The target is a bacteriocin immunity protein from Eubacteriales.

Target sequence: MGNSEKLSRKEKRELVENNLLARVYDLILNEQTSEEERSNLVEFKNAVESGKDFQLETMKLAENLRQLALRKFKHKEKLSDEVSKFYMDISTTGLFEKNLAIGLCATKFWLQ

Starting nanobody, numbered sequentially along the chain: EVQLVESGGGLVQPGGSLTLSCAASGFVFKYHIMAWYRQAPGKKRELVAGIDYKGKTKYMDSVKGRFTISRDNAKNSVYLQMNSLRAEDTAVYYCARIIIRNLATGELYYSWGQGTLVTVSS

Modelled complex:
């Protein structure tokens, strides 16, 4: 309750993970999301909701989207705009590599 | 397009109460972190209260016990009940949606409402 009420490592991780999942829900429902993109996003959602490891499933999603982007590029296509932005965010962050990164994430939104 | 529309601000005497409301659209509201921030003249915008998708809340120290954040997912709305208001609570209050943009650094992205003015004066 007071200023000693820092989030535990588990609480910080849960907050970050739930925020990422919220973006996934938005993408699944976006009309511009392709069927191939949506399939990957739904697979991720179902896996993490069934209790599979969030970090590993995020890494799988990033790799699947990377492979999809490469296939689309060969055909002069690309990921949809919003999925592309999401992919860039999860591919450039190093994907939950350390508790410190998760801790900084959760702490920042309470300090602003 | 994300839109956040605050309402409920006004003039109130010290010790009084107000309820702020924020109507949200353009995203799947129930899964997002929502918050209230405030900004007094000449000061930086500061977090007042936040609420996550499960309804878990966080408050700045000076408002604990006086303010209550809540959400109604059926109405895509977030609320701030403010009781025992003090002169230092005078500010423009902003509704916010918080996205964690960079998971490694904790960089945040905000969607902001237009703000609603709360004035506490005798």
């Amino acid at each position: 309750m007071g200023n000693s009420e820092k989030l535990s490592r588990k609480e910080k991780r849960e907050l970050v993970e739930n925020n990422l999942l919220a973006r996934v829900y938005d993408l699944i429902l976006n009309e511009q999301t392709s069927e191939e993109e949506r399939s990957n996003l739904v697979e991720f959602k179902n896996a993490v909701e069934s209790g599979k490891d969030f970090q590993l499933e995020t890494m799988k999603l990033a790799e699947n989207l990377r492979q999809l982007a490469l296939r689309k590029f060969k055909h002069k296509e690309k990921l949809s705009d919003e999925v592309s932005k999401f992919y860039m965010d999860i591919s450039t962050t190093g994907l939950f590599e350390k508790n410190l990164a998760i801790g900084l994430c959760a702490t920042k939104f309470w300090l602003q | 397009e994300v839109q956040l529309v605050e309402s409920g601000g006004g003039l109130v005497q010290p010790g009084g109460s107000l309820t702020l409301s924020c109507a949200a659209s353009g995203f799947v509201f129930k899964y997002h972190i929502m918050a209230w921030y405030r900004q007094a003249p000449g000061k930086k915008r500061e977090l007042v209260a936040g609420i996550d998708y499960k309804g878990k809340t966080k408050y700045m120290d000076s408002v604990k016990g006086r303010f209550t954040i809540s959400r109604d997912n059926a109405k895509n709305s977030v609320y701030l009940q403010m009781n025992s208001l003090r002169a230092e609570d005078t500010a423009v209050y902003y509704c916010a949606r918080i996205i964690i943009r960079n998971l490694a650094t904790g960089e945040l992205y905000y969607s902001w409402g237009q703000g609603t003015l709360v004035t506490v004066s005798s």

All structures and binding effects here are computed predictions, not measurements.

## Step 1: Y53P/Y110H

The binder's Y53 is in CDR2 and Y110 in CDR3. The starting design has no reliable pose, so their contacts are unknown. Compared with the start, Y53P/Y110H is predicted to bind better, and it becomes the baseline. Neither new residue touches the target consistently, so contacts don't explain the gain, and neither replacement can take sole credit.

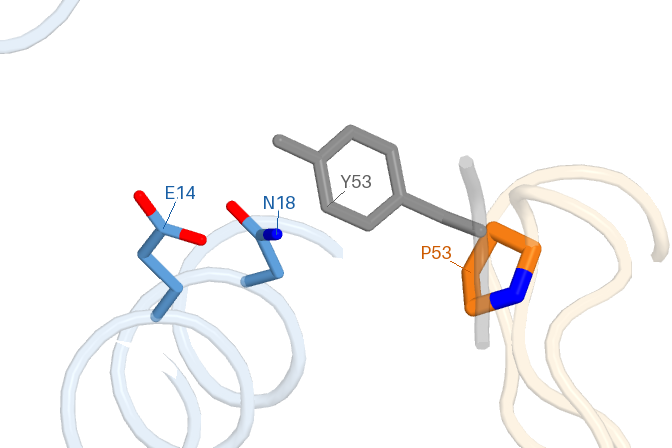
Y53P with target E14 and N18, showing the old side chain in gray, the new one in orange and target residues in blue. The close-ups each come from a single predicted structure, whose polar contacts are dashed; the text goes by what most predictions agree on, which may be fewer bonds.

## Step 2: I100E

In CDR3, I100 rests against target V16, N19 and C105, with a backbone hydrogen bond to N19. The I100E variant is predicted to engage the target far less strongly than the baseline. It cannot be placed reliably, plausibly because a carboxylate is costly to bury in this partly nonpolar spot.

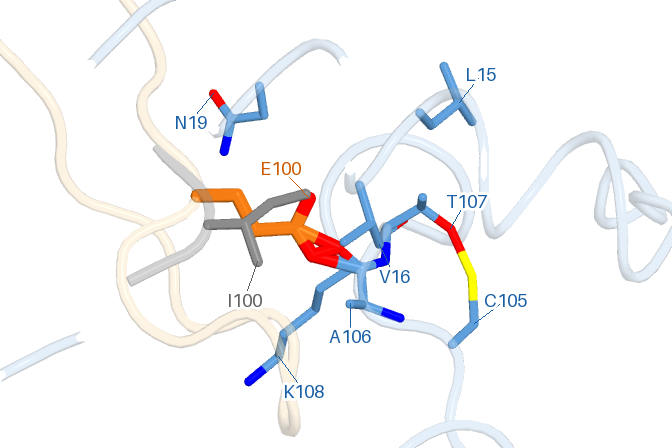
I100E with target V16, N19, C105 and their neighbors.

## Step 3: I100S

I100S puts a small polar group in place of the same isoleucine, which contacts target V16, N19 and C105. It is expected to make a far looser binder than the baseline. No dependable pose emerges. Since serine is uncharged, lost hydrophobic bulk is the simplest explanation covering both replacements.

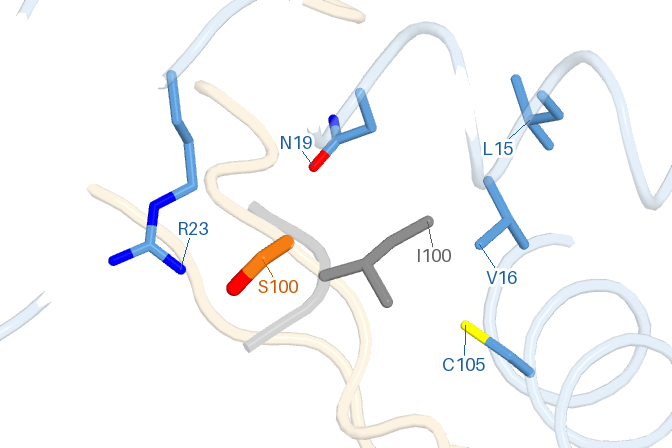
I100S laid onto the earlier design's pose, with target V16, N19 and C105.

## Step 4: V28Y/K56S

V28 in CDR1 meets target D26 through packing and a backbone hydrogen bond, while K56 in CDR2 forms a salt bridge with target E11. Set against the baseline, V28Y/K56S has worse predicted binding. Its placement is uncertain, and the cause could be the bulky ring, the missing charge pair or both.

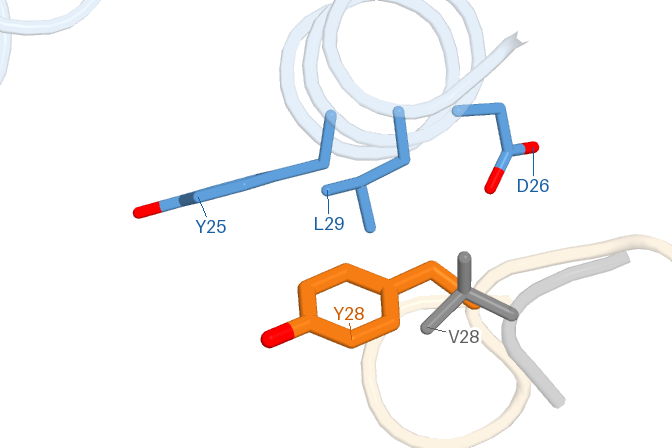
V28Y with target Y25, D26 and L29.

## Step 5: K58E

K58 in CDR2 lies against target W110 and hydrogen bonds to the backbone of target E5. In the model, K58E engages the target far more weakly than the baseline. The variant finds no convincing pose, perhaps because glutamate cannot donate that bond and brings negative charge near E5.

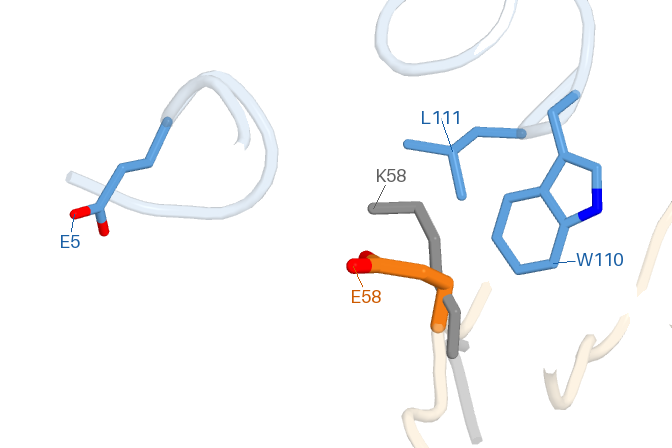
K58E with target E5, W110 and L111.

## Step 6: I98V

I98 in CDR3 contacts target F109 and makes a backbone hydrogen bond to target N19. I98V is expected to leave binding about as tight as the baseline's, and is not kept. The backbone bond survives, while the F109 contact drops out, as does one between binder A104 and target T93. Those contacts seem to contribute little here.

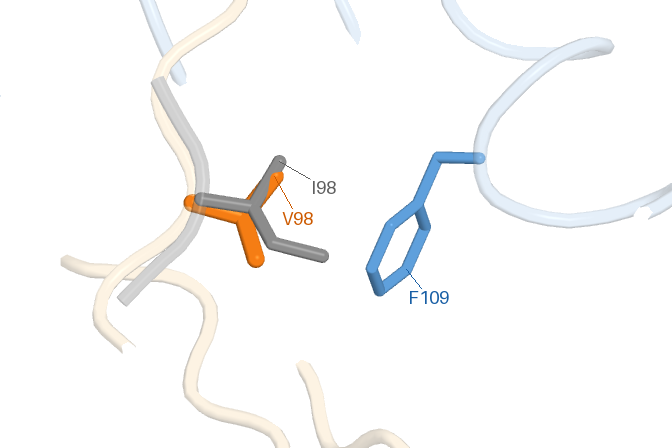
I98V with target F109.

## Step 7: R101Y/A104F

Within CDR3, R101 forms a salt bridge with target D89, and A104 sits against target T93. Predicted binding of R101Y/A104F is judged far worse than the baseline's. There is no trustworthy pose to inspect. Losing the charge pair or crowding the loop with aromatic rings could each be responsible.

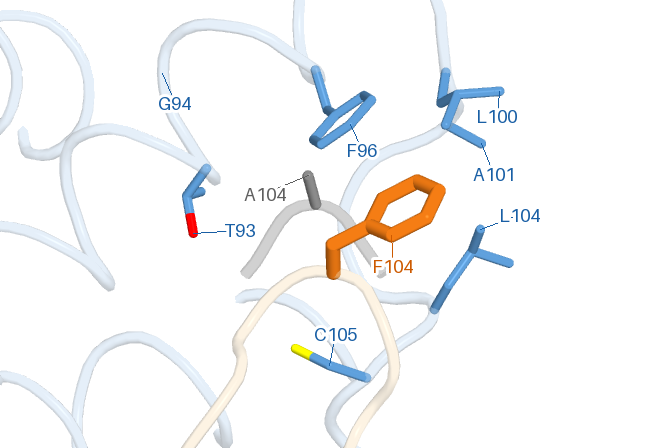
A104F with target T93, F96, L100 and nearby residues.

## Step 8: N102G

N102 in CDR3 only grazes target T93. The N102G variant is predicted to engage the target more strongly than the baseline, and is carried forward. Glycine makes no lasting contact, and binder L103 loses its packing against T93, so contacts don't account for the improvement. Glycine may let the loop adopt a less strained turn.

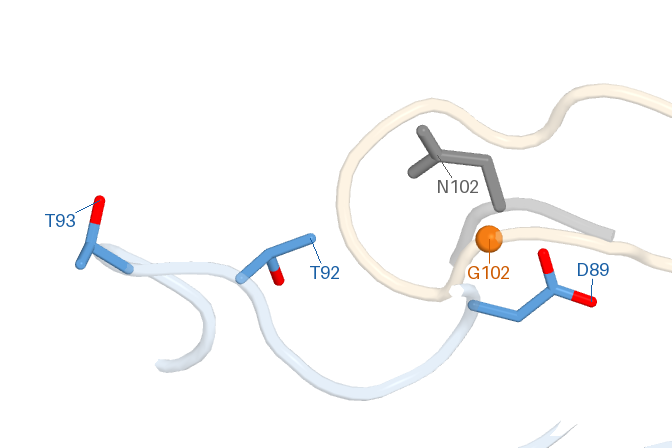
N102G with target D89, T92 and T93.

## Step 9: R101D/A104L

The binder's R101 now both packs and pairs its charge with target D89, while binder A104 just brushes target L95. R101D/A104L is predicted to make a far looser binder than the baseline. The complex has no well-defined arrangement. Aspartate may repel D89, but both variants at 101 also enlarge residue 104, so the effects cannot be separated.

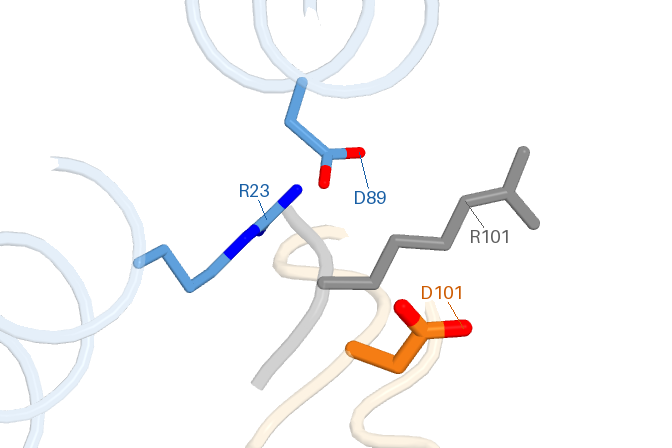
R101D with target R23 and D89.

## Step 10: T57V

T57 in CDR2 makes only glancing contact with target S4 and W110. Compared with the baseline, T57V has roughly equivalent computed binding, so threonine stays. Valine has no persistent target contact. The two side chains have similar shapes, and the hydroxyl appears to matter little.

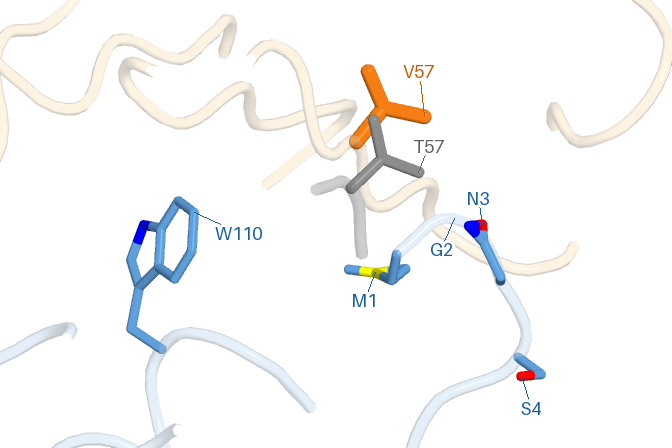
T57V with target S4, W110 and nearby N-terminal residues.

## Step 11: I99Q

I99 in CDR3 leans on target R23. The I99Q variant is modelled as engaging the target less strongly than the baseline. Glutamine hydrogen bonds to target D26, while binder V28 and H32 lose their contacts with that residue. Binder Y31 and L103 gain packing on target L21 and D89, respectively, but these additions apparently don't repay the losses.

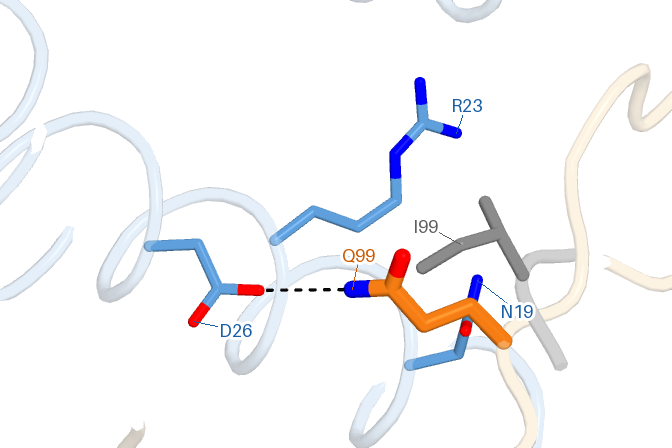
I99Q with target N19, R23 and D26.

## Step 12: I99D

I99D puts an acid where isoleucine meets target R23. Relative to the baseline, it is expected to loosen binding greatly. The variant has no reliable pose, despite the possibility of a salt bridge. Together with glutamine, this suggests that the position needs nonpolar packing along the arginine, and nearby target D26 may further penalize an acid.

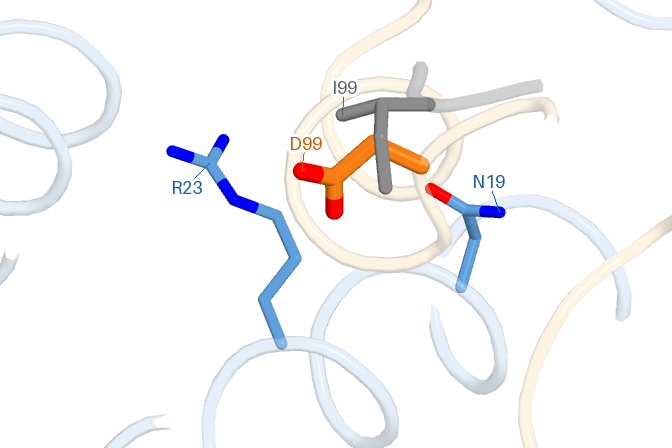
I99D laid onto the earlier design's pose, with target N19 and R23.

## Step 13: Y31I

Y31 in CDR1 lies against A22 and Y25 on a target helix. Weighed against the baseline, Y31I has far worse predicted binding. It cannot be positioned with confidence. A shorter, branched side chain probably cannot cover the helix surface as the flat ring does.

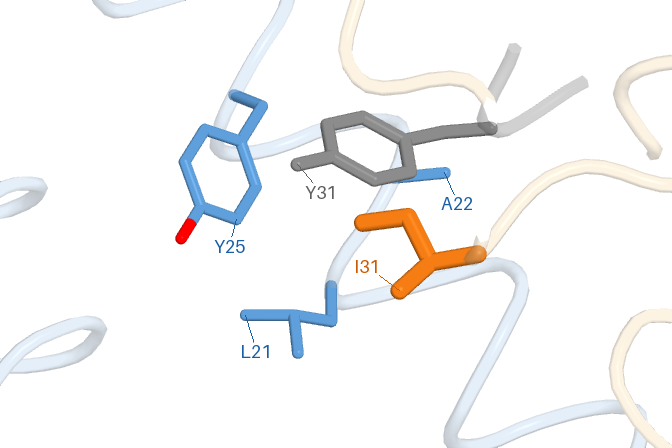
Y31I with target L21, A22 and Y25.

## Step 14: K58L/I98V

Binder K58 now packs against target W110 and hydrogen bonds to its backbone. Binder I98 touches target F109 and has its backbone bond to target N19. K58L/I98V is predicted to engage the target about as strongly as the baseline, and is not adopted.

Valine keeps both contacts, and leucine keeps the packing without the hydrogen bond. Position 58 thus seems not to require a positive charge, which suggests that K58E suffers mainly from introducing an acid.

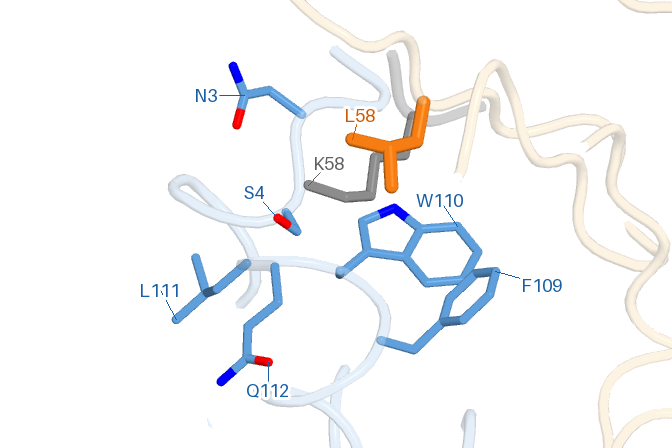
K58L with target F109, W110, L111 and their surroundings.

## Step 15: D52L

D52 in CDR2 scarcely reaches target L15. D52L is predicted to make a far tighter binder, and becomes the new baseline. Leucine nestles against target L7, L15 and W110, so the likely benefit is a hydrocarbon replacing a charge beside a hydrophobic patch.

CDR1 contacts shift too. Binder Y31 gains packing on target N18 and L21 and a hydrogen bond to target E49, while binder V28 loses its contacts with target D26 and binder H32 its hydrogen bond there.

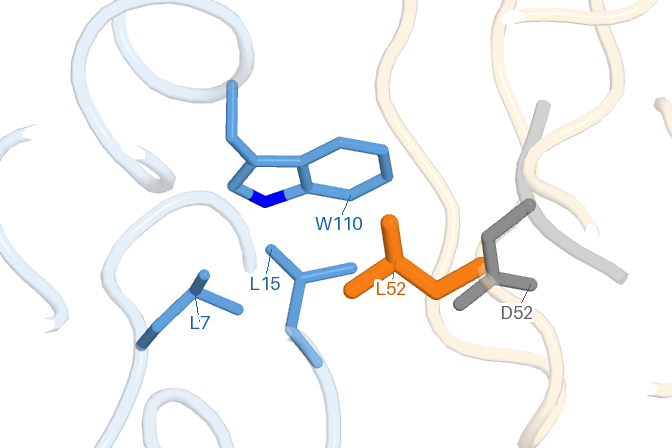
D52L with target L7, L15 and W110.

## Step 16: L108S

L108 in CDR3 has no consistent contact with the target. Against the baseline, the computed binding of L108S is judged worse. Serine makes no steady contact either, but binder L52 loses touch with target L7. Direct contacts at 108 don't explain the result, though leucine may help support the loop.

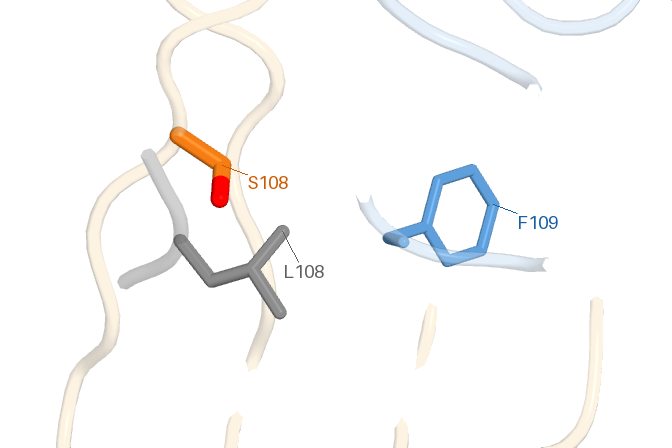
L108S with target F109.

## Step 17: P53I/I98S

Binder P53 rests on target N18, and binder I98 on target F109. The P53I/I98S variant is predicted to engage the target far less strongly than the baseline.

Both contacts persist, and S98 adds a backbone hydrogen bond to target N19. Binder L47 and L103 gain packing, whereas binder Y31, L52 and K56 lose theirs on target N18, L7 and S4, respectively. This mixed picture doesn't readily explain so large a drop. Proline's rigidity, isoleucine's bulk or both may matter.

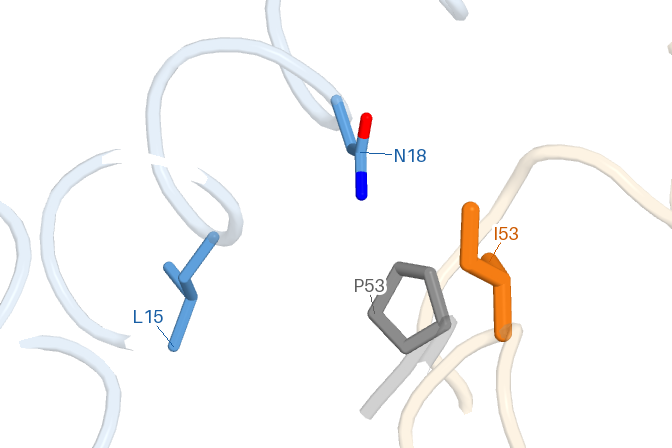
P53I with target L15 and N18.

## Step 18: R97H

R97 in CDR3 forms a salt bridge with target D26. R97H is expected to make a looser binder than the baseline. Histidine holds no stable target contact, although binder K56 gains packing on target E5. Being shorter and mostly neutral, histidine is probably a poor partner for the aspartate.

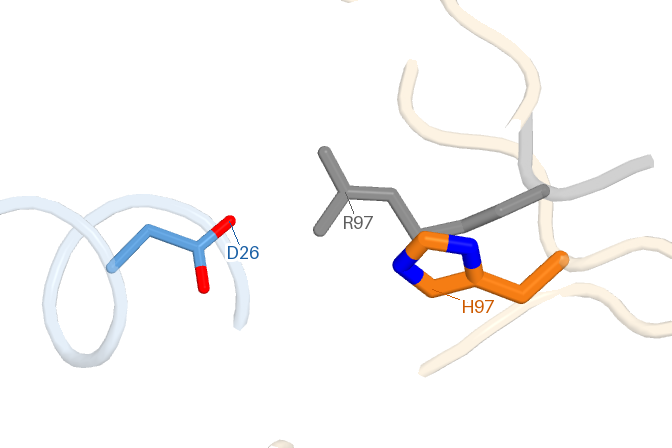
R97H with target D26.

## Step 19: Y31N

Binder Y31 now spans target N18, L21, A22 and Y25 and hydrogen bonds to target E49. Compared with the baseline, Y31N has worse predicted binding. Asparagine hydrogen bonds to N18 and still touches L21 and A22, but loses Y25 and E49. As with isoleucine, the ring's reach seems hard to replace.

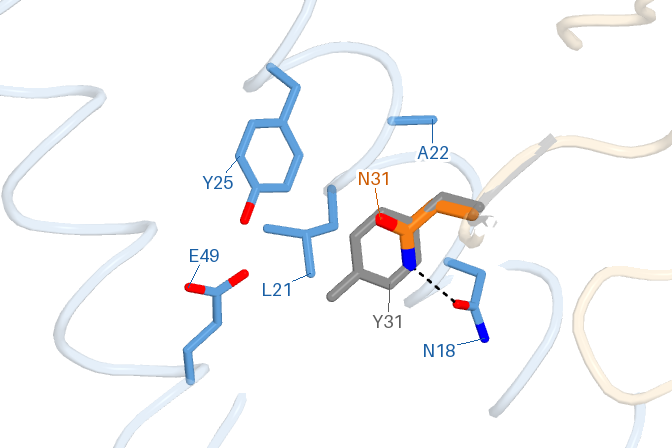
Y31N with target N18, L21, A22, Y25 and E49.

## What the predictions favor

The best design comes from step 15 and carries D52L/Y53P/N102G/Y110H. It is predicted to bind far better than the start, with moderate confidence in the modelled interface.

Final sequence: EVQLVESGGGLVQPGGSLTLSCAASGFVFKYHIMAWYRQAPGKKRELVAGILPKGKTKYMDSVKGRFTISRDNAKNSVYLQMNSLRAEDTAVYYCARIIIRGLATGELYHSWGQGTLVTVSS

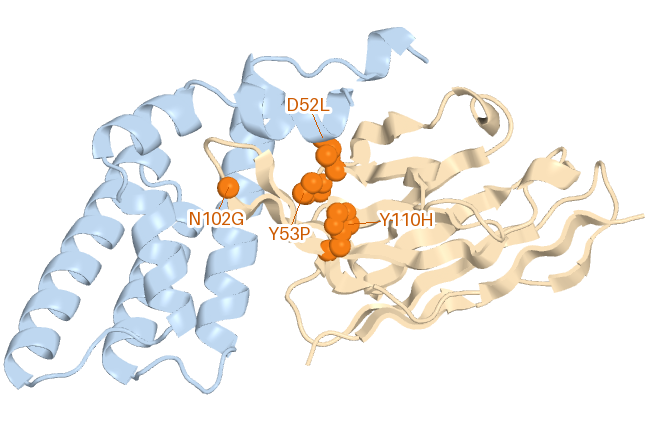
The whole final complex, with the target pale blue, the binder pale orange and side chains that differ from the start as orange spheres.

The predictions favor a binder with a hydrophobic center: leucine at 52 against target L7, L15 and W110, and isoleucines at 99 and 100 against target R23 and N19. Tyrosine is preferred at 31, where it covers the helix and reaches target E49. Binder I33 and I98 both meet target F109, and 98 tolerates valine.

Around that center, basic binder residues pair with target acids: R97 with D26, K56 with E11, framework K64 with E5, and R101 with E82 (D89 in earlier poses). Only R97 is tested on its own. Glycine at 102 and leucine at 108 are favored without steady contacts, possibly through loop shape, while P53 and H110 are supported only as a pair.

The predictions argue against polar or acidic side chains at binder positions 99 and 100, an acid at 52 or 58, and removing the ring at 31. An added hydrogen bond, as in I99Q or Y31N, is not expected to make up for the contacts given up to get it.